# Two Helices Against a TusA-Family Surface

The target is a sulfurtransferase TusA family protein from an Actinomycetota bacterium. The binder covers a mostly helical surface. One side runs from P20 and H21 through V23, I24, A27 and Q28 to N31 and R32; the other runs from V47 through T50, D51, A54 and W55 to R57, M58 and R59. R85 lies at the edge. The middle is largely apolar, with V23, I24, A27, A54, W55 and M58 close to one another, while D51 and the arginines bring charge to it.

Target sequence: MSQSSEAEEVVIDARGLVCPHPVIALAQAANRAEPGSRLVLLADDPVATTDVPAWCRMREAQLLEVDRRPDHWRFVVSTTRPEGR

The binder is an 84-residue minibinder that meets this surface with its helices 3 and 4. Nothing described here has been made or tested in a laboratory: the structures are computed, and every effect on binding is a prediction.

Starting binder sequence: PEELMRRLMRASAAERRRIAERLSLRELSVYIDRFLDEYDEAEERAQRGEDPRRFRRIKRQTELIVATFLAENRRRAAAAAANQ

Structure prediction before any mutation:
């Protein structure tokens, strides 16, 4: 039994997409995921490094990790249930 | 609320920025989600061959709206960081 590891992890591959599409993809995934799920966004547009934290602040989501990889950034975000849904 | 969404769908770049400046961070997020709902619905209809011109317009305007709202959020965050 892996109760502590059963939080859903959703990978959103937005490499090759430019602003605002990585955040659009992240927002859509956040709206469909169970609250508390980990959303892993992959993006190579440098604007994502400012857009993702801004979106997290606006949405009141937790930005858990920002990892720079050789050809992209990896963002790990945990969310709450979206308002108005 | 629906009136503002209709206004945003027809807005110039300057009007989008002016509207974004007056919204709270919470409202910016709520409207983004509402436009993404419209985007998803329009895309589904277009995939069935229904209203493909409407989808292209909604897609373009939603992209502009989201970009504008994110830019406003970035400006607010930069201002907050500068005051630390």
């Amino acid at each position: 039994m892996s109760q502590s590891s059963e939080a859903e992890e959703v990978v959103i591959d937005a490499r090759g997409l430019v602003c605002p599409h990585p955040v659009i993809a992240l927002a859509q995934a956040a709206n469909r995921a169970e609250p508390g799920s980990r959303l892993v966004l992959l993006a190579d547009d440098p604007v994502a490094t400012t857009d993702v934290p801004a979106w997290c602040r606006m949405r009141e989501a937790q930005l858990l990790e920002v990892d720079r990889r050789p050809d992209h950034w990896r963002f790990v975000v945990s969310t709450t249930r979206p308002e108005g849904r | 609320p629906e009136e503002l969404m209709r206004r945003l769908m027809r807005a110039s770049a300057a009007e989008r920025r002016r509207i974004a400046e007056r919204l709270s961070l919470r409202e910016l997020s709520v409207y983004i989600d509402r436009f993404l709902d419209e985007y998803d619905e329009a895309e589904e209809r277009a995939q069935r061959g229904e209203d493909p011109r409407r989808f292209r317009r909604i897609k373009r305007q939603t992209e502009l709206i989201v970009a504008t709202f994110l830019a406003e959020n970035r400006r607010r965050a930069a201002a907050a960081a500068a005051n630390q």

Each round changes the best design so far, which I call the parent.

## 1. V30->Q

V30 sits on binder helix 3, at the margin of the interface, where it only grazes the target's E83. The substitution replaces a small apolar side chain with a longer, polar amide.

Per the run, V30->Q appears to be neutral for predicted binding, so the parent stays as it is. Q30 makes no lasting contact with the target, though the binder's Y39 now rests against the target's Q28. The likely reason for the flat result is that so little was at stake: V30 had almost no contact to lose.

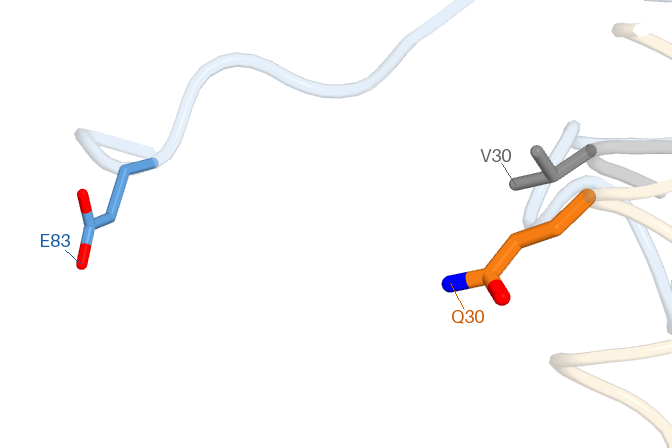
Close-up of V30->Q near the target's E83, with the old side chain in gray, the new one in orange and the target residue in blue. The close-ups each come from a single predicted structure, whose polar contacts are dashed; only those that persist from model to model count as bonds in the text.

## 2. D37->N + L70->Y

D37, on helix 3, has no stable target contact in the parent. L70, on helix 4, is in the thick of things, packed against the target's V23 and D51. One substitution removes a negative charge; the other swaps an aliphatic side chain for a larger aromatic one with a hydroxyl.

The D37->N + L70->Y variant is predicted to lose affinity, and the parent is kept. N37 still touches nothing, while Y70 holds V23 and D51 and adds A54 and M58. Elsewhere, Y39 reaches Q28 and E43 forms a salt bridge with R32. The contacts don't explain the loss, and with two changes made together, neither can be blamed.

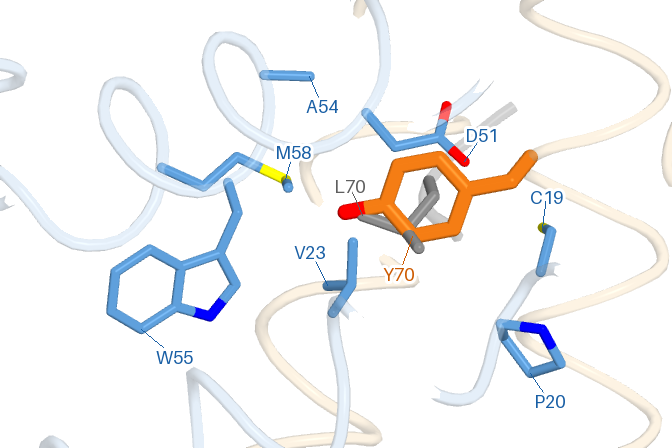
Close-up of L70->Y with the target's C19, P20, V23, D51, A54, W55 and M58.

## 3. L70->R

The same L70, against V23 and D51, now gives way to arginine, which is long and positively charged. D51 could in principle offer it an acidic partner.

When L70->R is modeled, the complex with the target is predicted to be severely destabilized, and the parent stands. The model gives no reliable placement of the binder, so there are no new contacts to read. A plausible inference is that burying a positive charge among apolar side chains costs more than a nearby acid can repay.

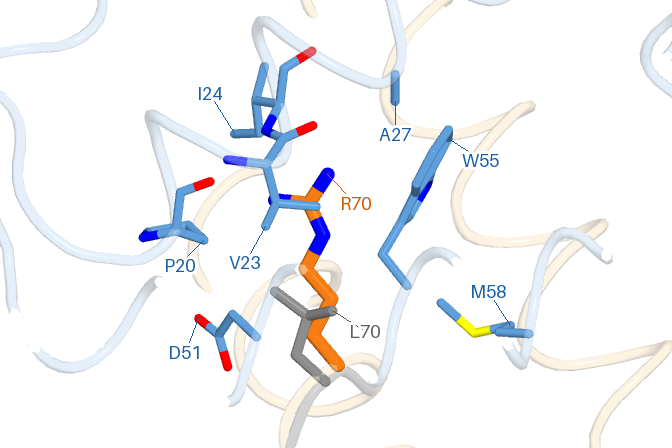
Close-up of L70->R, laid onto the earlier design's pose, with the target's P20, V23, I24, A27, D51, W55 and M58.

## 4. L70->W

Here L70 is replaced by tryptophan, the bulkiest of the natural side chains. It is aromatic and largely apolar, so the question at V23 and D51 is mainly one of size.

Per the run, L70->W appears to compromise predicted binding by a large margin, and the substitution is dropped. Again the complex has no dependable pose, so its contacts can't be interpreted. The indole is probably too big for the space that leucine occupies.

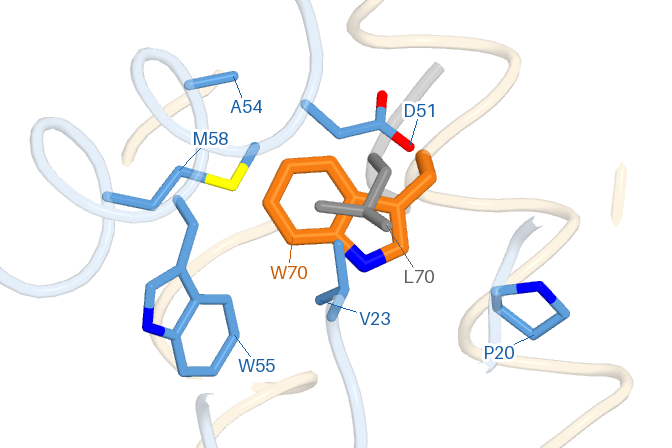
Close-up of L70->W with the target's P20, V23, D51, A54, W55 and M58.

## 5. E63->Q

E63 lies on helix 4, near the P20 end of the target surface. It packs against P20 and H21 and hydrogen-bonds to H21. Glutamine has nearly the same shape but no charge.

The E63->Q variant is predicted to lose affinity, and the parent is retained. Q63 still packs on H21 and picks up I24, but it gives up P20 and the hydrogen bond. R74 also loses its packing on T50, while Y39 gains Q28. One possible reason is that the polar amide is still held against the target without a hydrogen bond to pay for it.

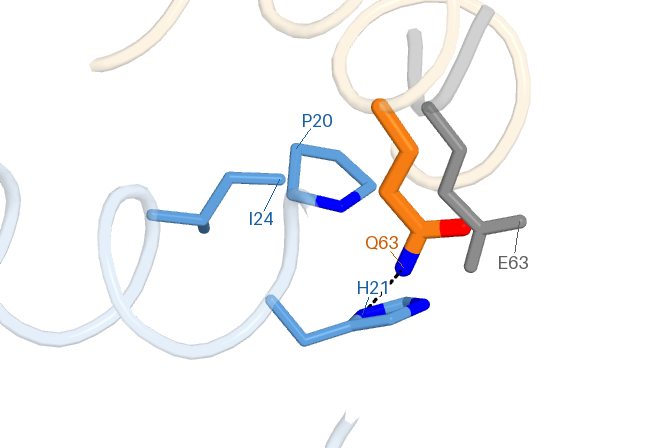
Close-up of E63->Q with the target's P20, H21 and I24.

## 6. L70->I

Back at L70, beside V23 and D51, the substitution is now isoleucine. Size and apolar character are the same as leucine's; only the branching differs.

When L70->I is modeled, the predicted strength of the complex is essentially unaffected, and the parent remains leucine here. I70 keeps D51, trades V23 for W55 and M58, and is accompanied by a new salt bridge from D40 to R32. An apolar side chain of this size seems to suit the site whichever way it branches.

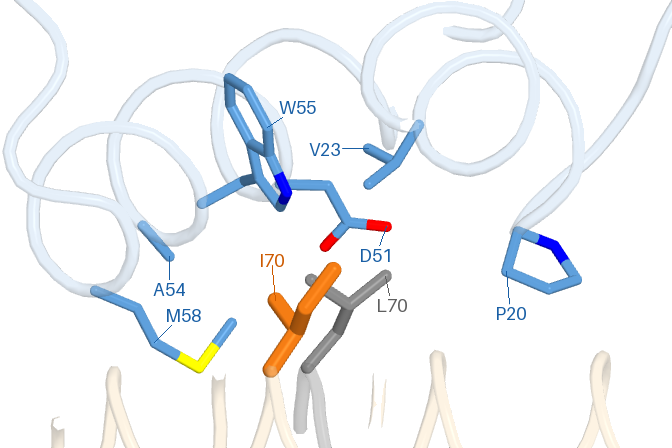
Close-up of L70->I with the target's P20, V23, D51, A54, W55 and M58.

## 7. D37->E

D37 on helix 3, still without a stable target contact, is lengthened to glutamate. The negative charge stays and reaches a little further.

Per the run, D37->E appears to be neutral for predicted binding, and it isn't carried forward. E37 finds no stable partner on the target either. With the charge preserved and no contact gained or lost, a flat result is unsurprising.

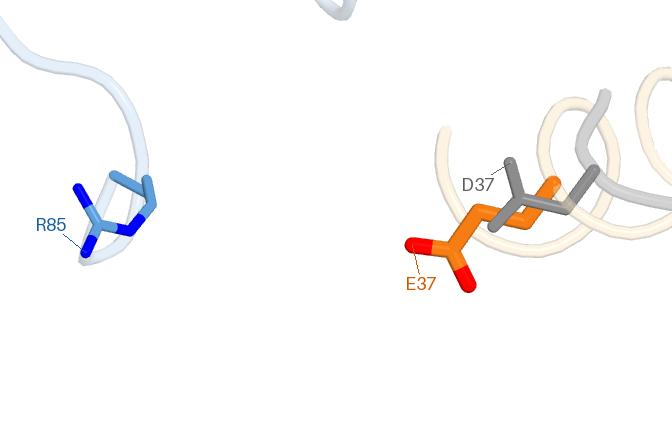
Close-up of D37->E with the target's R85.

## 8. L36->N

L36 sits on the face of helix 3 that meets the target, packed against I24. Asparagine is a little smaller and carries a polar amide.

The L36->N variant is predicted to lose a great deal of affinity, and the parent keeps its leucine. No trustworthy arrangement of the complex emerges, so N36 has no contacts worth discussing. The likeliest reading is that an amide can't replace leucine's apolar packing against I24.

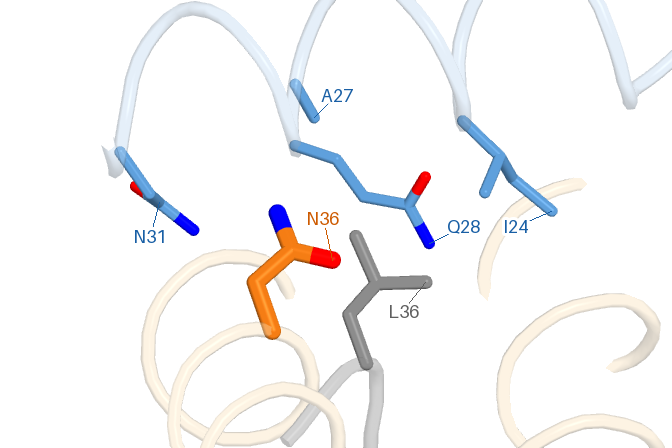
Close-up of L36->N with the target's I24, A27, Q28 and N31.

## 9. I32->F

I32, one turn earlier on helix 3, packs on M58. Phenylalanine keeps the site apolar but adds a flat aromatic ring with more reach.

When I32->F is modeled, the complex with the target is predicted to be stabilized, and F32 enters the parent. The ring keeps M58 and adds W55. A larger apolar surface, with one aromatic side chain now against another, probably accounts for the gain.

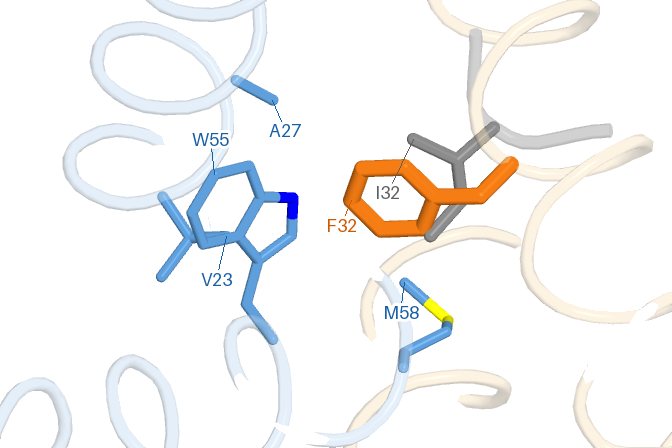
Close-up of I32->F with the target's V23, A27, W55 and M58.

## 10. V66->W + N73->M

Both positions are on helix 4. V66 packs on P20 and I24, and N73 rests against A54. The substitutions put a much larger aromatic at the first and a long, flexible, apolar side chain at the second.

Per the run, V66->W + N73->M appears to be neutral for predicted binding, and neither change is kept. W66 touches the same two residues as V66, while M73 holds A54 and adds M58. F32 gains I24, but A67 loses P20. The extra bulk brings little new contact overall, and the pair can't be separated into individual effects.

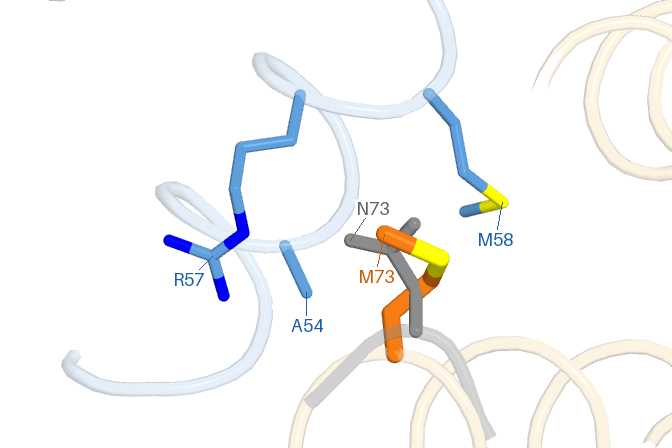
Close-up of N73->M with the target's A54, R57 and M58.

## 11. R74->K

R74, on helix 4, packs on T50 and A54 and forms a salt bridge with D51. Lysine keeps the positive charge on a slimmer side chain.

The R74->K variant is predicted to gain affinity, and K74 joins the parent. It keeps the salt bridge to D51, packs on T50 and D51, and adds a hydrogen bond to T50, though it gives up A54. My inference is that the less bulky side chain fits this spot more comfortably.

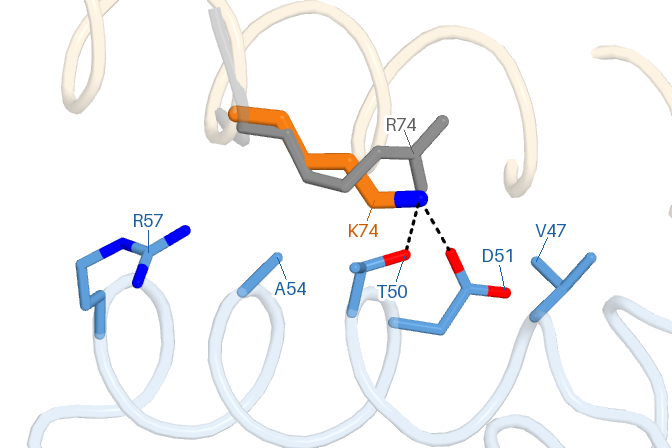
Close-up of R74->K with the target's V47, T50, D51, A54 and R57.

## 12. L28->F + L70->Y

L28, near the start of the helix 3 contact face, packs on M58. L70 now touches V23, D51, A54 and W55. Both leucines become aromatic, and the tyrosine also brings a hydroxyl.

When L28->F + L70->Y is modeled, the complex is predicted to be strongly destabilized, and the parent is unchanged. F28 has no stable target contact, whereas Y70 touches all four of L70's partners. N73 loses both its packing on A54 and its hydrogen bond to R57, and K74 loses its hydrogen bond to T50; Y39 gains Q28. The lost contacts fit the outcome, but they don't say which substitution is responsible.

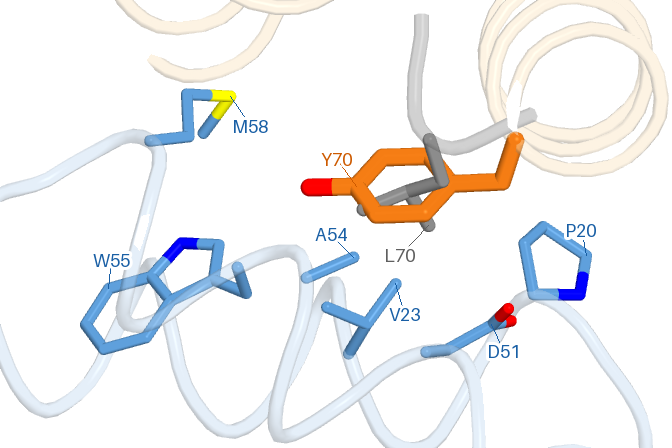
Close-up of L70->Y with the target's P20, V23, D51, A54, W55 and M58.

## 13. N73->T

N73 on helix 4 packs on A54 and hydrogen-bonds to R57. Threonine is smaller and exchanges the amide for a hydroxyl and a methyl group.

Per the run, N73->T appears to boost predicted binding, and T73 is carried forward. It still packs on A54 but no longer hydrogen-bonds to R57. Threonine's methyl may simply suit the apolar A54 better than an amide does, by enough to outweigh the lost bond.

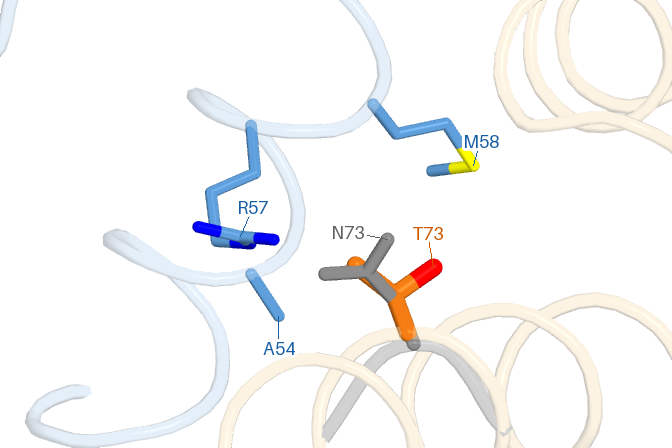
Close-up of N73->T with the target's A54, R57 and M58.

## 14. L28->M + E63->G

L28 packs on M58. E63 packs on P20 and H21 and hydrogen-bonds to H21. Methionine is a flexible apolar stand-in for leucine, while glycine removes the side chain at 63 altogether, usually a risk within a helix.

The L28->M + E63->G variant is predicted to gain affinity, and both substitutions enter the parent. M28 keeps M58, and G63 merely skims P20, H21 and I24. Around them, K59 reaches H21, L36 reaches Q28, and F32 exchanges M58 for V23. Clearing space near H21 may let the helices settle closer, but the two contributions can't be told apart.

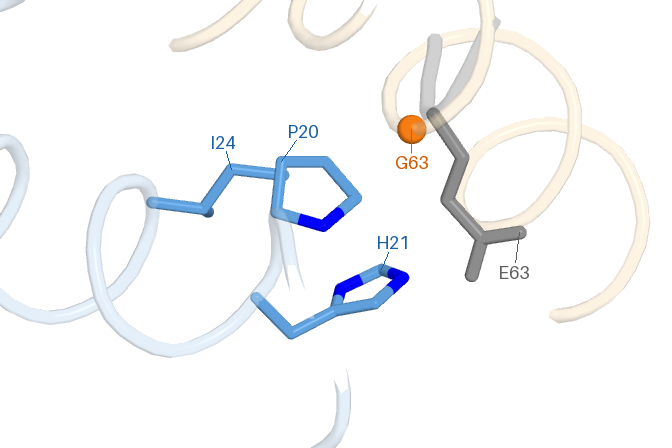
Close-up of E63->G with the target's P20, H21 and I24.

## 15. K59->R

K59, one turn before G63 on helix 4, now packs on H21. Arginine keeps the positive charge and the long side chain.

When K59->R is modeled, the predicted strength of the complex is essentially unaffected, and lysine stays. R59 packs on H21 just as K59 did. Similar length and the same charge are probably enough to make the two interchangeable.

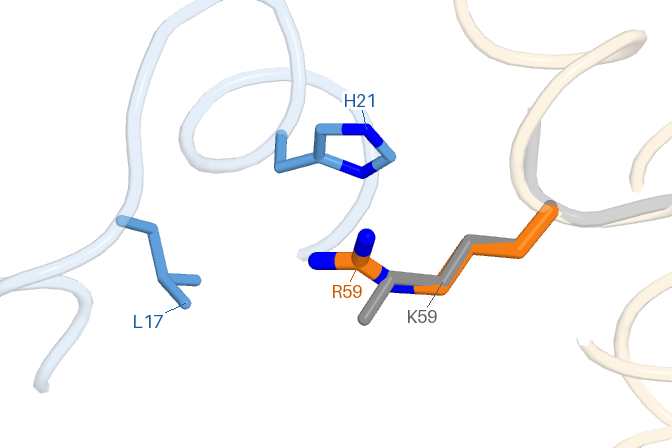
Close-up of K59->R with the target's L17 and H21.

## 16. D40->N

D40, on helix 3, hydrogen-bonds to Q28 and forms a salt bridge with R32. Asparagine is almost the same size but uncharged.

Per the run, D40->N appears to be neutral for predicted binding, and the parent keeps D40. N40 retains the hydrogen bond to Q28 and loses the salt bridge. That charge pair probably contributes little, perhaps because water competes for both partners.

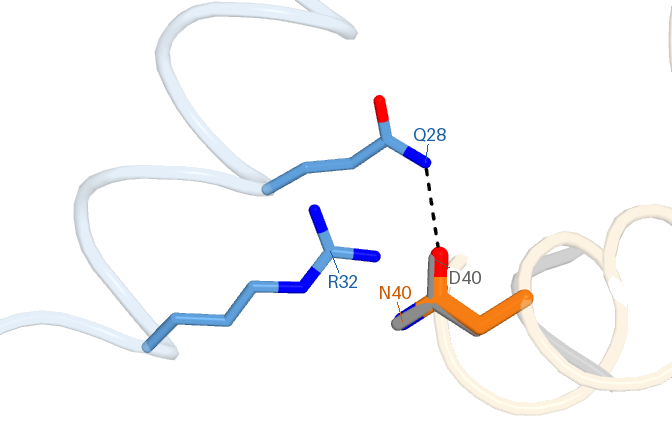
Close-up of D40->N with the target's Q28 and R32.

## 17. L70->F

L70, packed on V23, D51, A54 and W55, is replaced by phenylalanine: aromatic, but without tyrosine's hydroxyl or tryptophan's bulk.

The L70->F variant is predicted to keep its affinity, and leucine remains in the parent. F70 holds all four partners and adds P20 and M58. In exchange, M28 loses M58, and F32 swaps V23 back for M58. The ring's gains are probably offset by this reshuffling of its neighbors.

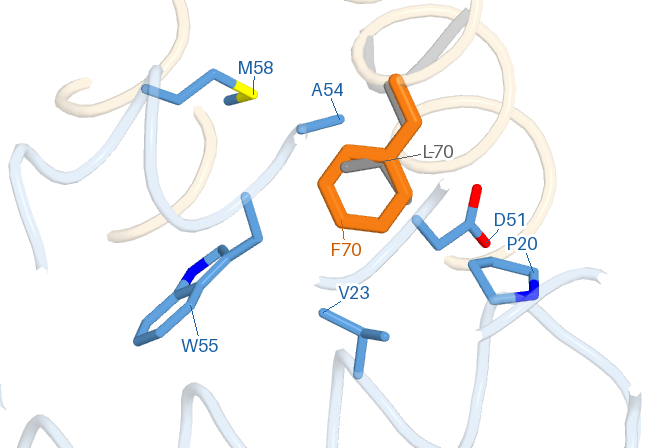
Close-up of L70->F with the target's P20, V23, D51, A54, W55 and M58.

## 18. K59->I

K59 packs on H21 through a long side chain with a charged end. Isoleucine is shorter, branched and wholly apolar.

When K59->I is modeled, the complex with the target is predicted to be destabilized, and K59 is retained. I59 makes no stable contact, so H21 loses this partner; the D40 salt bridge to R32 also goes, while F32 gains M58. Isoleucine is probably too short to reach H21.

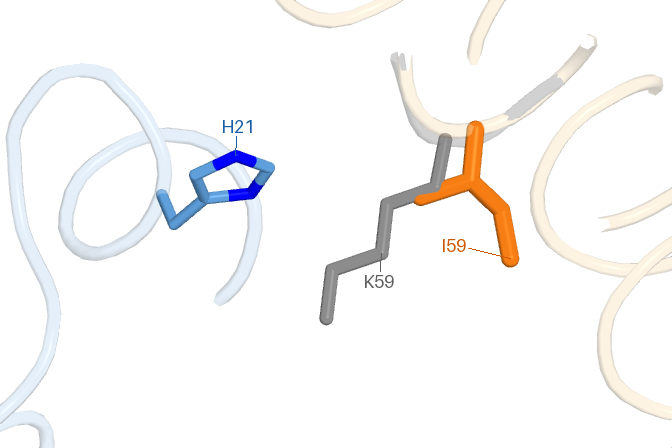
Close-up of K59->I with the target's H21.

## 19. K74->I

K74 packs on T50, D51 and A54, hydrogen-bonds to T50 and pairs with D51. Isoleucine can offer only packing.

Per the run, K74->I appears to be neutral for predicted binding, and lysine stays. I74 packs on T50 and A54 but loses the hydrogen bond and the salt bridge. Apolar packing seems able to make up for the missing polar contacts.

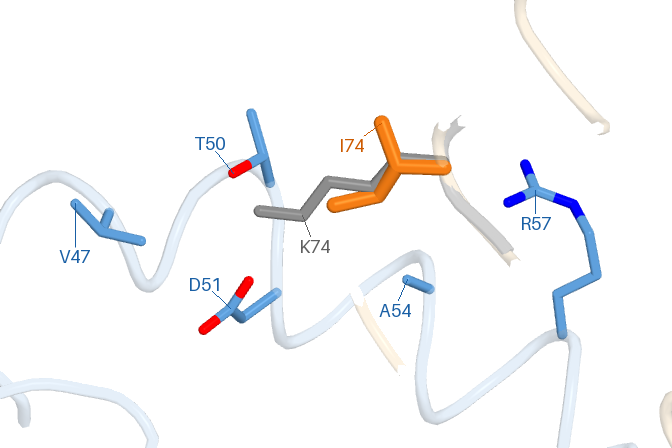
Close-up of K74->I with the target's V47, T50, D51, A54 and R57.

## The final design

The best design is the parent set in round 14, carrying L28->M, I32->F, E63->G, N73->T and R74->K. It is predicted to bind far better than the starting binder, with a confidently modeled interface.

Final binder sequence: PEELMRRLMRASAAERRRIAERLSLREMSVYFDRFLDEYDEAEERAQRGEDPRRFRRIKRQTGLIVATFLAETKRRAAAAAANQ

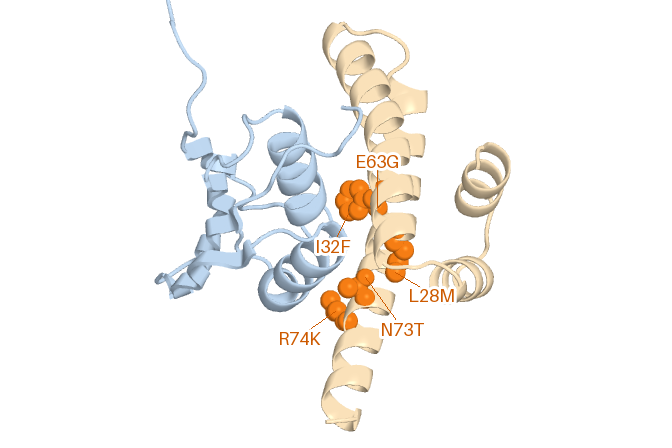
The whole final complex, with the target in pale blue, the binder in pale orange and the side chains that differ from the start shown as orange spheres.

## What this target wants from a binder

The predictions favor an apolar core spread over both helices. At position 70, against V23, D51, A54 and W55, leucine, isoleucine and phenylalanine do about equally well. Arginine and tryptophan do very badly, and tyrosine appears only in losing pairs, so it remains suspect rather than condemned. Position 36 needs an apolar side chain near I24, A27 and Q28, since asparagine is very costly there. Position 32 favors phenylalanine, which reaches V23, A27 and W55 in the final model.

Around that core, modest side chains fare well. Threonine is favored at 73 beside A54. Lysine beats arginine at 74, but isoleucine matches lysine, so the salt bridge to D51 looks optional. At 59, a long, positively charged side chain keeps contact with H21, and isoleucine falls short. At 40, the hydrogen bond to Q28 survives the change to asparagine, and the charge seems dispensable.

Some lessons stay tentative. Methionine at 28 and glycine at 63 arrive together, so their shared gain can't be divided, though glutamine at 63 is unfavorable on its own. What the predictions most clearly advise against is placing charge or excessive bulk at 70, or an amide at 36. They also show that counting contacts isn't enough: a substitution can add several and still leave predicted binding no better.